The target is a bacterial ParD-like antitoxin of a type II toxin-antitoxin system.

Target sequence: MSVAVRISNSLAIKAKIRSKAMHRSVAGQIEYWAKMGEILEDNPDLSFAFVQEILIGKEEAENSELTPYEFQ

Starting antibody Fv, numbered sequentially along each chain: VH: EVKLVESGGGLVQPGGSLKLSCATSGFTFSKNRMYWVRQNSEKRLEWVAFIFATGNITFYADIVKGRFTISRDNAKNTLYLQMSRLKSEDTAMYYCTRVPSEEDKEDKYGSAFIDWGQGTLVTVSA VL: DIQMTQTTSSLSASLGDRVTISCRASQDVENYVNWYQQKPDGTVKLLIFYASKLQSGVPSRFSGSGSGTDYSLTISNLEQEDIATYFCQQAYIARTTFGGGTKLEIL

The predicted pose of the binder on its target:
């Protein structure tokens, strides 16, 4: 379930550019930044690399490209 | 006094399942990221999985992904590890560990395991 | 993955000695290195976090140092209770890893 929000044009333009480089939808790129910021703010002890790794791993799991063995 | 008490280990055949529990007290469980870490017979330490305070984020070591599920019940102050399709290489002492929260007032702990349980032994043997 | 290497697996020393245990990361871990003590009975406790910060309740004879890829734990004025195995850990990335451990024996 999703909700609509308004964001600035400048952020939307940056998200459009970055999403193509990162192979995400525009909305996915904005959500990635928002999740990254939320986790870093709530967990100031974690490195950027740490949080980036868990968010990329979550994206890989959500894309459902799991090996057949992992379902057994 | 912080306490982490693991239970649910035992002897199981390859392909079998076990569910580990970690009963906690002495800290605000719902504010702490929690980990499972294991130590094999060669005394090598290996993280298994972690879960964020609200349970919204979980992360697994590649060698257990798809077979193990970490979960928590913040109302019961309990951490869980559901293990399935167990292999002989999963034989280890399994520790429940806590990493700091903002209440610990240090800003550079990282994923430092400040409290460890005594462990519960899982043996996977044919 | 980031490999943590403790090349010395076993170390013998005398009461009152100063020992240094080394740990090398396969890449820069930006001081996200922690040190643990595991007693013979299996109990584990945190000694040092973020390369050099002393955990509350740990004697000041323990200290950590290093940066980049090279880190060390120093124990000054060894006491009988320091018989243990010492592990380093990188917590720079989510796939955290430990060194193989260094067992300290006191003669």
């Amino acid at each position: 379930m999703s909700v609509a929000v308004r964001i600035s044009n400048s952020l939307a333009i940056k998200a459009k550019i970055r999403s193509k480089a990162m192979h995400r939808s525009v909305a996915g790129q904005i959500e990635y930044w928002a999740k990254m910021g939320e986790i870093l703010e709530d967990n100031p002890d974690l490195s950027f690399a740490f949080v980036q790794e868990i968010l990329i791993g979550k994206e890989e799991a959500e894309n459902s490209e799991l090996t057949p063995y992992e379902f057994q | 006094e912080v306490k982490l008490v693991e239970s649910g280990g035992g002897l199981v055949q390859p392909g079998g399942s076990l569910k580990l529990s970690c009963a906690t007290s002495g800290f605000t469980f719902s504010k702490n990221r929690m980990y499972w870490v294991r130590q094999n017979s060669e005394k090598r330490l290996e993280w298994v999985a972690f879960i964020f305070a609200t349970g919204n984020i979980t992360f697994y070591a590649d060698i257990v992904k798809g077979r193990f599920t970490i979960s928590r019940d913040n109302a019961k102050n309990t951490l869980y590890l559901q293990m399935s399709r167990l292999k002989s290489e999963d034989t280890a002492m399994y520790y429940c560990t806590r990493v700091p929260s903002e209440e610990d007032k240090e800003d550079k702990y990282g994923s430092a395991f400040i409290d460890w349980g005594q462990g519960t032994l899982v043996t996977v043997s044919a | 993955d980031i490999q943590m290497t403790q090349t010395t697996s076993s170390l013998s020393a005398s009461l009152g000695d100063r020992v240094t245990i080394s740990c090398r990361a396969s890449q820069d871990v930006e001081n996200y290195v922690n040190w643990y003590q595991q007693k013979p009975d299996g109990t584990v406790k945190l000694l040092i976090f973020y390369a050099s910060k002393l955990q509350s309740g740990v004697p000041s004879r323990f200290s950590g140092s290093g940066s980049g890829t090279d880190y060390s734990l120093t124990i000054s004025n060894l006491e009988q209770e320091d018989i243990a195995t010492y592990f380093c850990q990188q917590a720079y990335i989510a796939r955290t890893t430990f060194g193989g451990g260094t067992k300290l024996e006191i003669l």

All structures and binding effects described here are computed, and none has been measured.

## Mutant 1

Heavy F52I + heavy Y109H + light I93P is predicted to bind far worse than the starting baseline. Heavy F52, in CDR-H2, normally rests against target I39 and I54, while the other two positions only graze the target. The mutant has no reliable pose. Losing the ring or bending CDR-L3 with proline could each be responsible.

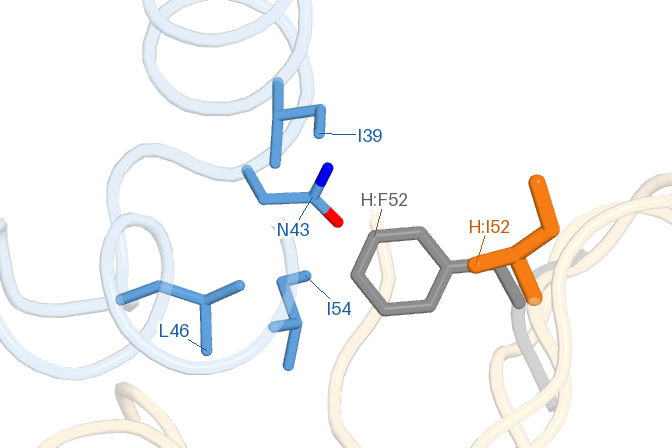
Heavy F52I overlaid on the baseline pose near target I39, N43, L46 and I54, with the old side chain gray, the new one orange and target residues blue. Here and below, any dashes link polar atoms that lie close in one sampled model; the discussion ignores those that don't recur across predictions.

## Mutant 2

Light I93T leaves computed binding about level and is not kept. The isoleucine only brushes target A49, F50 and E53, and threonine still brushes F50 and E53. Heavy F59 stops packing on E53. A side chain this peripheral can apparently become polar at little cost.

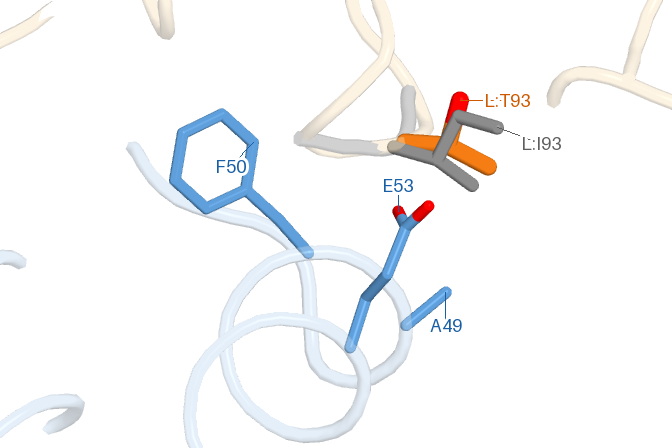
Light I93T beside target A49, F50 and E53.

## Mutant 3

Heavy T54S + heavy Y109E + light R95T gives a predicted gain and becomes the baseline. Light R95 trades its salt bridge and packing with target E53 for a threonine hydrogen bond, keeping the backbone hydrogen bond. Heavy 54 has no steady contact either way, and heavy 109 stays at the fringe of target D45. No change can be credited alone, but the salt bridge seems dispensable.

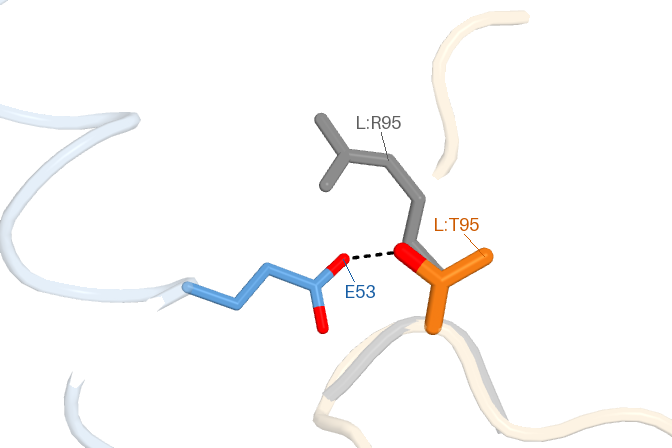
Light R95T beside target E53.

## Mutant 4

With light Y92E, computed binding drops sharply. This CDR-L3 tyrosine packs on target S47 and A49 and makes a backbone hydrogen bond to S47, whereas the mutant cannot be placed with confidence. Glutamate removes a broad ring and brings negative charge toward an acidic stretch of the target, either of which could hurt.

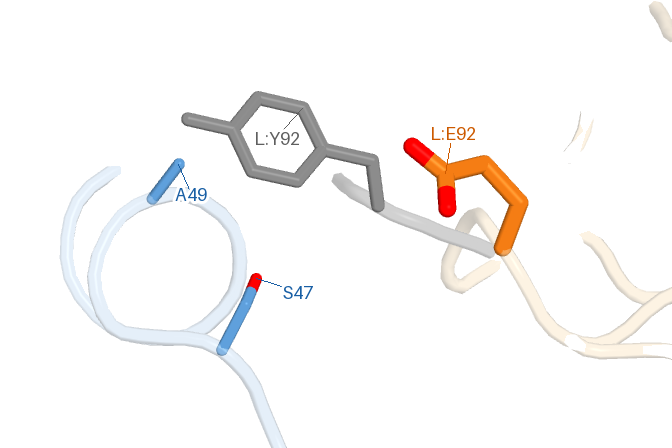
Light Y92E beside target S47 and A49.

## Mutant 5

Light Y92I + light A94L + light T95S brings a large predicted loss, with no dependable pose. All three positions make backbone hydrogen bonds in the baseline, Y92 to target S47 and the others to E53. A94 also fits against target F50 and E53. Removing the ring and enlarging the alanine may disturb this close fit.

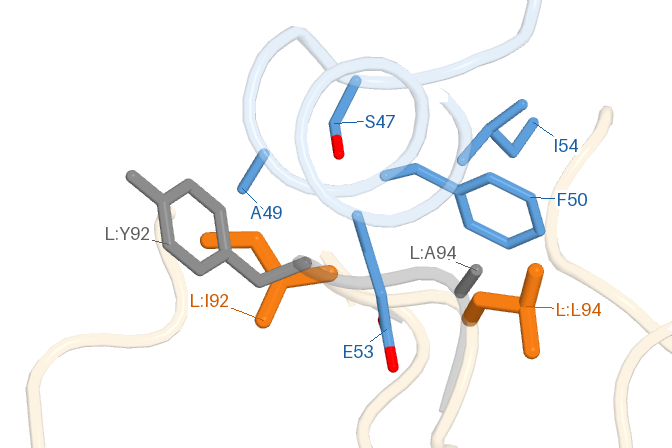
Light Y92I and A94L with target S47, A49, F50, E53 and I54.

## Mutant 6

Heavy K108Y + light I93V + light A94I is expected to hurt badly, and its pose is uncertain. Heavy K108 only skims target D45, and light I93, now packed on A49, has already tolerated threonine. Suspicion therefore falls on light 94, where branched isoleucine may crowd target F50 and E53, though this mutant does not isolate it.

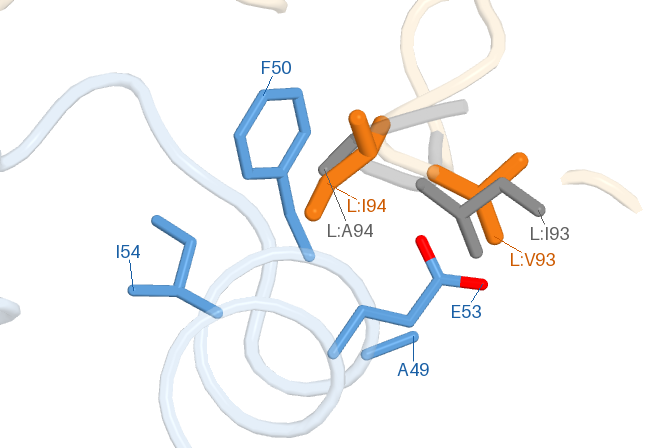
Light I93V and A94I with target A49, F50, E53 and I54.

## Mutant 7

Computed binding goes up with heavy S111P, which joins the baseline. The CDR-H3 serine hydrogen-bonds to target D45, while proline instead packs on L46 and F50. Heavy K108 also gains a backbone-to-backbone hydrogen bond with target P44. Proline plausibly helps by covering hydrophobic surface and stiffening the loop.

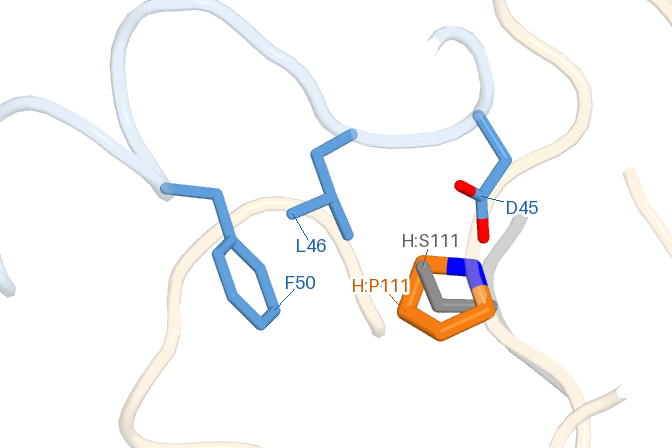
Heavy S111P with target D45, L46 and F50.

## Mutant 8

Heavy R33Q + heavy F52L + light I93L is predicted to bind about as well as the baseline and is not kept. In CDR-H1, R33 hydrogen-bonds to target N43, forms a salt bridge with D45 and packs on L46. Glutamine hydrogen-bonds to both N43 and D45, suggesting that polar reach can stand in for charge. Heavy L52 keeps target L46 but loses I39 and I54, light 93 stays on A49, and heavy K108 loses its bond to P44.

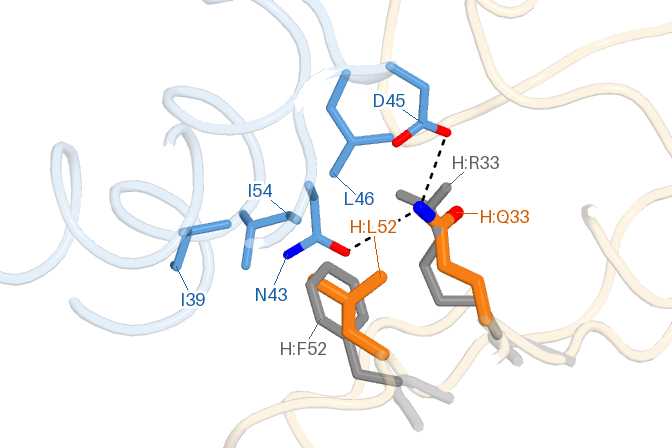
Heavy R33Q and F52L with target I39, N43, D45, L46 and I54.

## Mutant 9

Heavy R33T is predicted to bind worse. Threonine holds none of the arginine's contacts with target N43, D45 and L46, and heavy F52 also slips off L46. Threonine can form hydrogen bonds, but unlike glutamine it is probably too short to reach these partners.

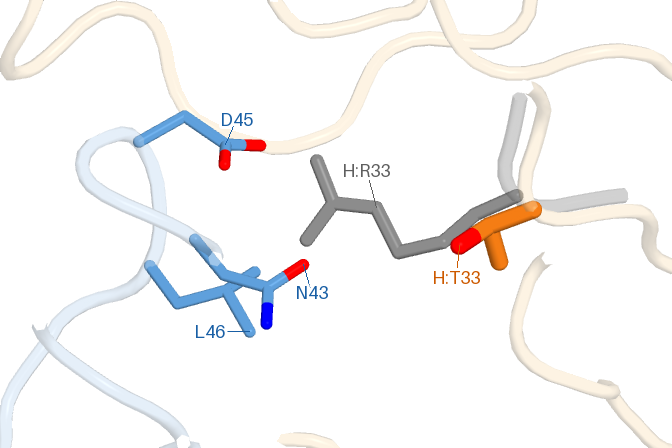
Heavy R33T with target N43, D45 and L46.

## Mutant 10

Heavy D107F + light A91I + light I93T is expected to help and becomes the baseline. Heavy D107 hardly reaches target P44, whereas phenylalanine packs on P44 and D45, replacing a negative charge near that aspartate. Light 91 still only grazes target F50, and light 93 gives up packing on A49.

Nearby, light Y32 gains a hydrogen bond to the target D45 backbone, heavy I57 gains packing on I54, and heavy P111 shifts from F50 to D45. Heavy K108 and G110 lose backbone bonds to P44 and D45. The new ring is a plausible source of the gain, but it is not tested alone.

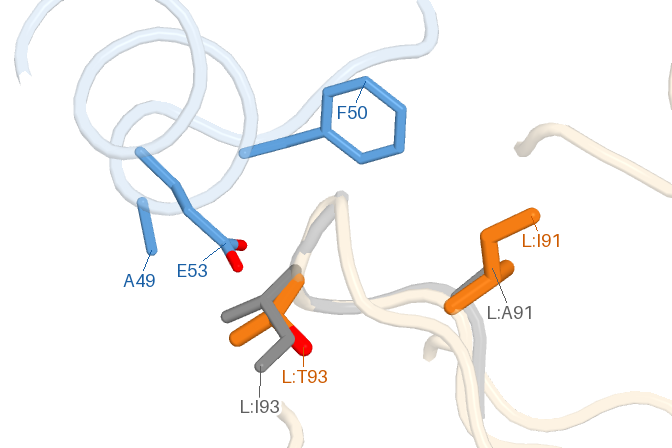
Light A91I and I93T with target A49, F50 and E53.

## Mutant 11

Computed binding falls steeply with heavy R33L + heavy G110K + light Y92N, and no trustworthy pose emerges. Leucine cannot reproduce the arginine's polar bonds to target N43 and D45, and asparagine lacks the ring that covers S47 and A49. Replacing glycine at the edge of D45 may also strain CDR-H3.

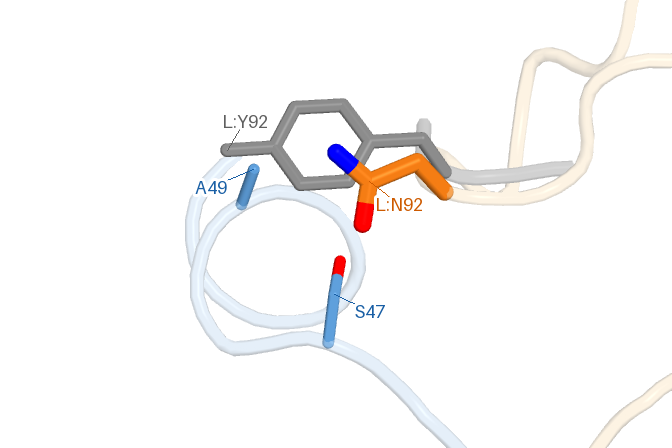
Light Y92N overlaid on the baseline pose near target S47 and A49.

## Mutant 12

For heavy F52G + heavy K108P + light I91V, the predicted loss is large and the pose unresolved. Heavy F52 now packs on target N43, L46 and I54, so glycine would leave a gap. The other positions barely meet the target, although proline could reshape CDR-H3.

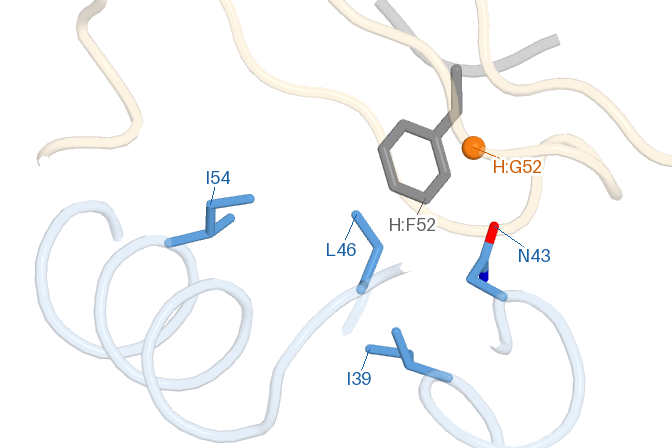
Heavy F52G with target I39, N43, L46 and I54.

## Mutant 13

Heavy E102K + heavy F107Y + heavy P111A makes little difference to computed binding, so the baseline stands. K102 keeps packing on target P44, adds D42 and hydrogen-bonds to the E41 backbone. Y107 retains the ring's packing and bonds to the D45 backbone, while light Y32 loses its bond there. Light I91 and Y92 gain contacts with target F50. However, A111 largely lets go of D45 and L46, which may offset these additions.

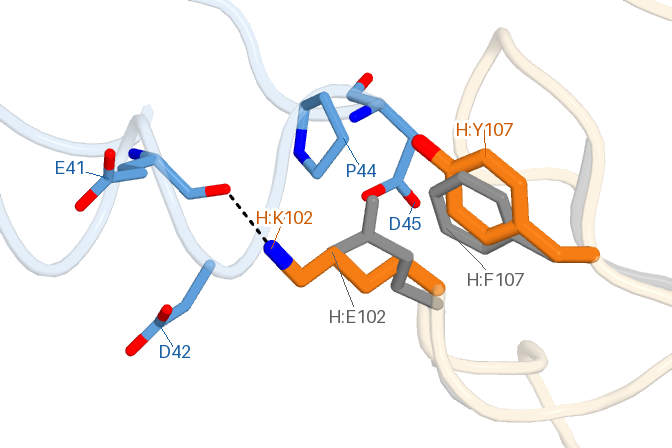
Heavy E102K and F107Y with target E41, D42, P44 and D45.

## Mutant 14

Heavy R33N + heavy Y35R + light T93R is predicted to bind much worse. N33 keeps the hydrogen bond to target N43 but loses D45. R35 puts a charge at the edge of hydrophobic target F50, and R93 packs on A49. Heavy I57 leaves I39 and I54, and heavy F107 leaves P44. New contacts elsewhere, including heavy F52 on I39, apparently cannot compensate.

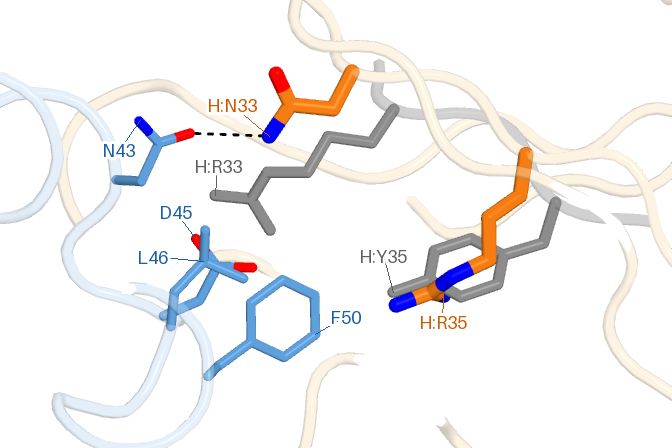
Heavy R33N and Y35R with target N43, D45, L46 and F50.

## Mutant 15

Heavy F50L + heavy F59I + light Y92W gives a predicted loss. Each CDR-H2 replacement covers less: heavy L50 keeps target F50 but loses I54, and heavy I59 keeps I54 but loses E53. Light W92 preserves the S47 backbone bond and A49 packing, but no longer packs on S47. Heavy I57, heavy E102 and light Y32 also shed contacts, suggesting a generally looser fit.

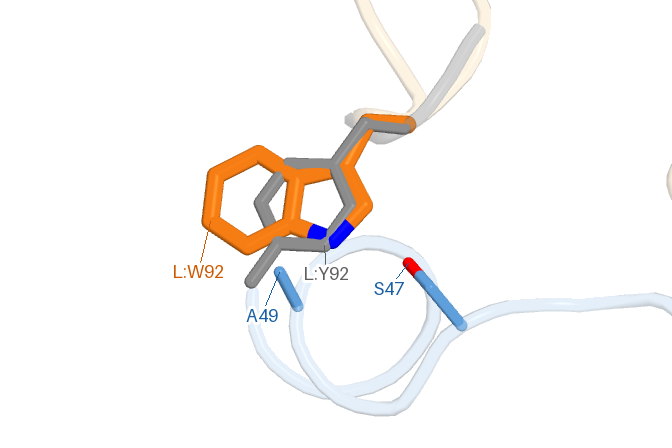
Light Y92W beside target S47 and A49.

## Mutant 16

Computed binding goes down with heavy F52V. Valine makes no steady contact where the ring spans target N43, L46 and I54. Heavy I57 also loses I39 and I54, although light A94 picks up I54. Valine is hydrophobic but probably too short, whereas the longer leucine in mutant 8 still reaches L46.

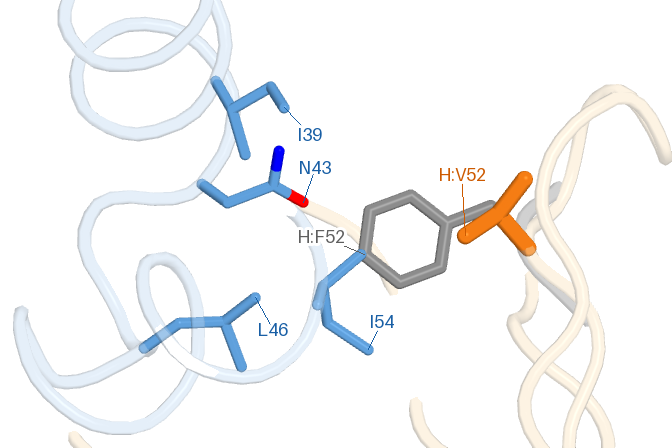
Heavy F52V with target I39, N43, L46 and I54.

## Mutant 17

Light A94N is expected to hurt severely. Asparagine keeps alanine's packing on target F50 and E53 and its backbone bond to E53, and adds I54. Heavy F52 trades L46 for I39, and light I91 and Y92 gain contacts with F50. These contacts do not explain the loss. Tight space may matter, since the mutants carrying leucine or isoleucine here also fare badly.

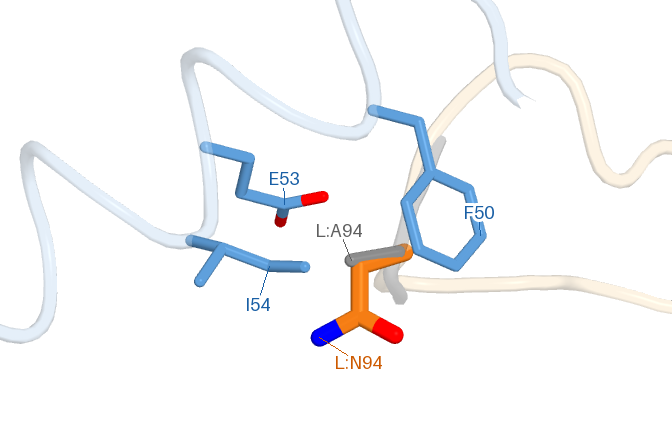
Light A94N with target F50, E53 and I54.

## What this target wants

The best design is mutant 10, predicted to bind far better than the start, with a confidently modelled interface. It carries heavy T54S + D107F + Y109E + S111P and light A91I + I93T + R95T.

Final sequence: VH: EVKLVESGGGLVQPGGSLKLSCATSGFTFSKNRMYWVRQNSEKRLEWVAFIFASGNITFYADIVKGRFTISRDNAKNTLYLQMSRLKSEDTAMYYCTRVPSEEDKEFKEGPAFIDWGQGTLVTVSA VL: DIQMTQTTSSLSASLGDRVTISCRASQDVENYVNWYQQKPDGTVKLLIFYASKLQSGVPSRFSGSGSGTDYSLTISNLEQEDIATYFCQQIYTATTTFGGGTKLEIL

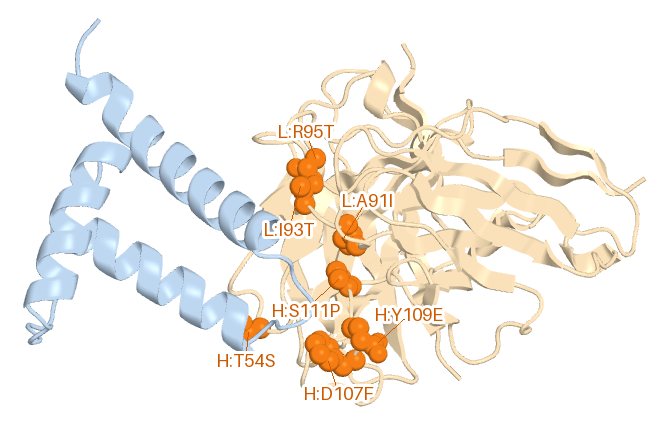
The final complex, with the target pale blue, the binder pale orange and side chains that differ from the start as orange spheres.

The predictions favor broad hydrophobic cover over target I39, L46, F50 and I54, supplied by heavy F50, F52, I57 and F59. At the target's N43 to S47 loop, they favor a long polar side chain at heavy 33 (arginine, or possibly glutamine), proline over serine at heavy 111, and probably an aromatic ring at heavy 107. Light Y32 adds a hydrogen bond to this loop's backbone.

In CDR-L3, they favor tyrosine at light 92 against target S47 and A49, and alanine at light 94 against F50 and E53. Threonine suffices at light 95, and light 93 is comparatively forgiving.

The changes to avoid are short side chains at heavy 33 or 52, losing the ring at light 92, and enlarging light 94. Extra contacts alone do not guarantee better predicted binding.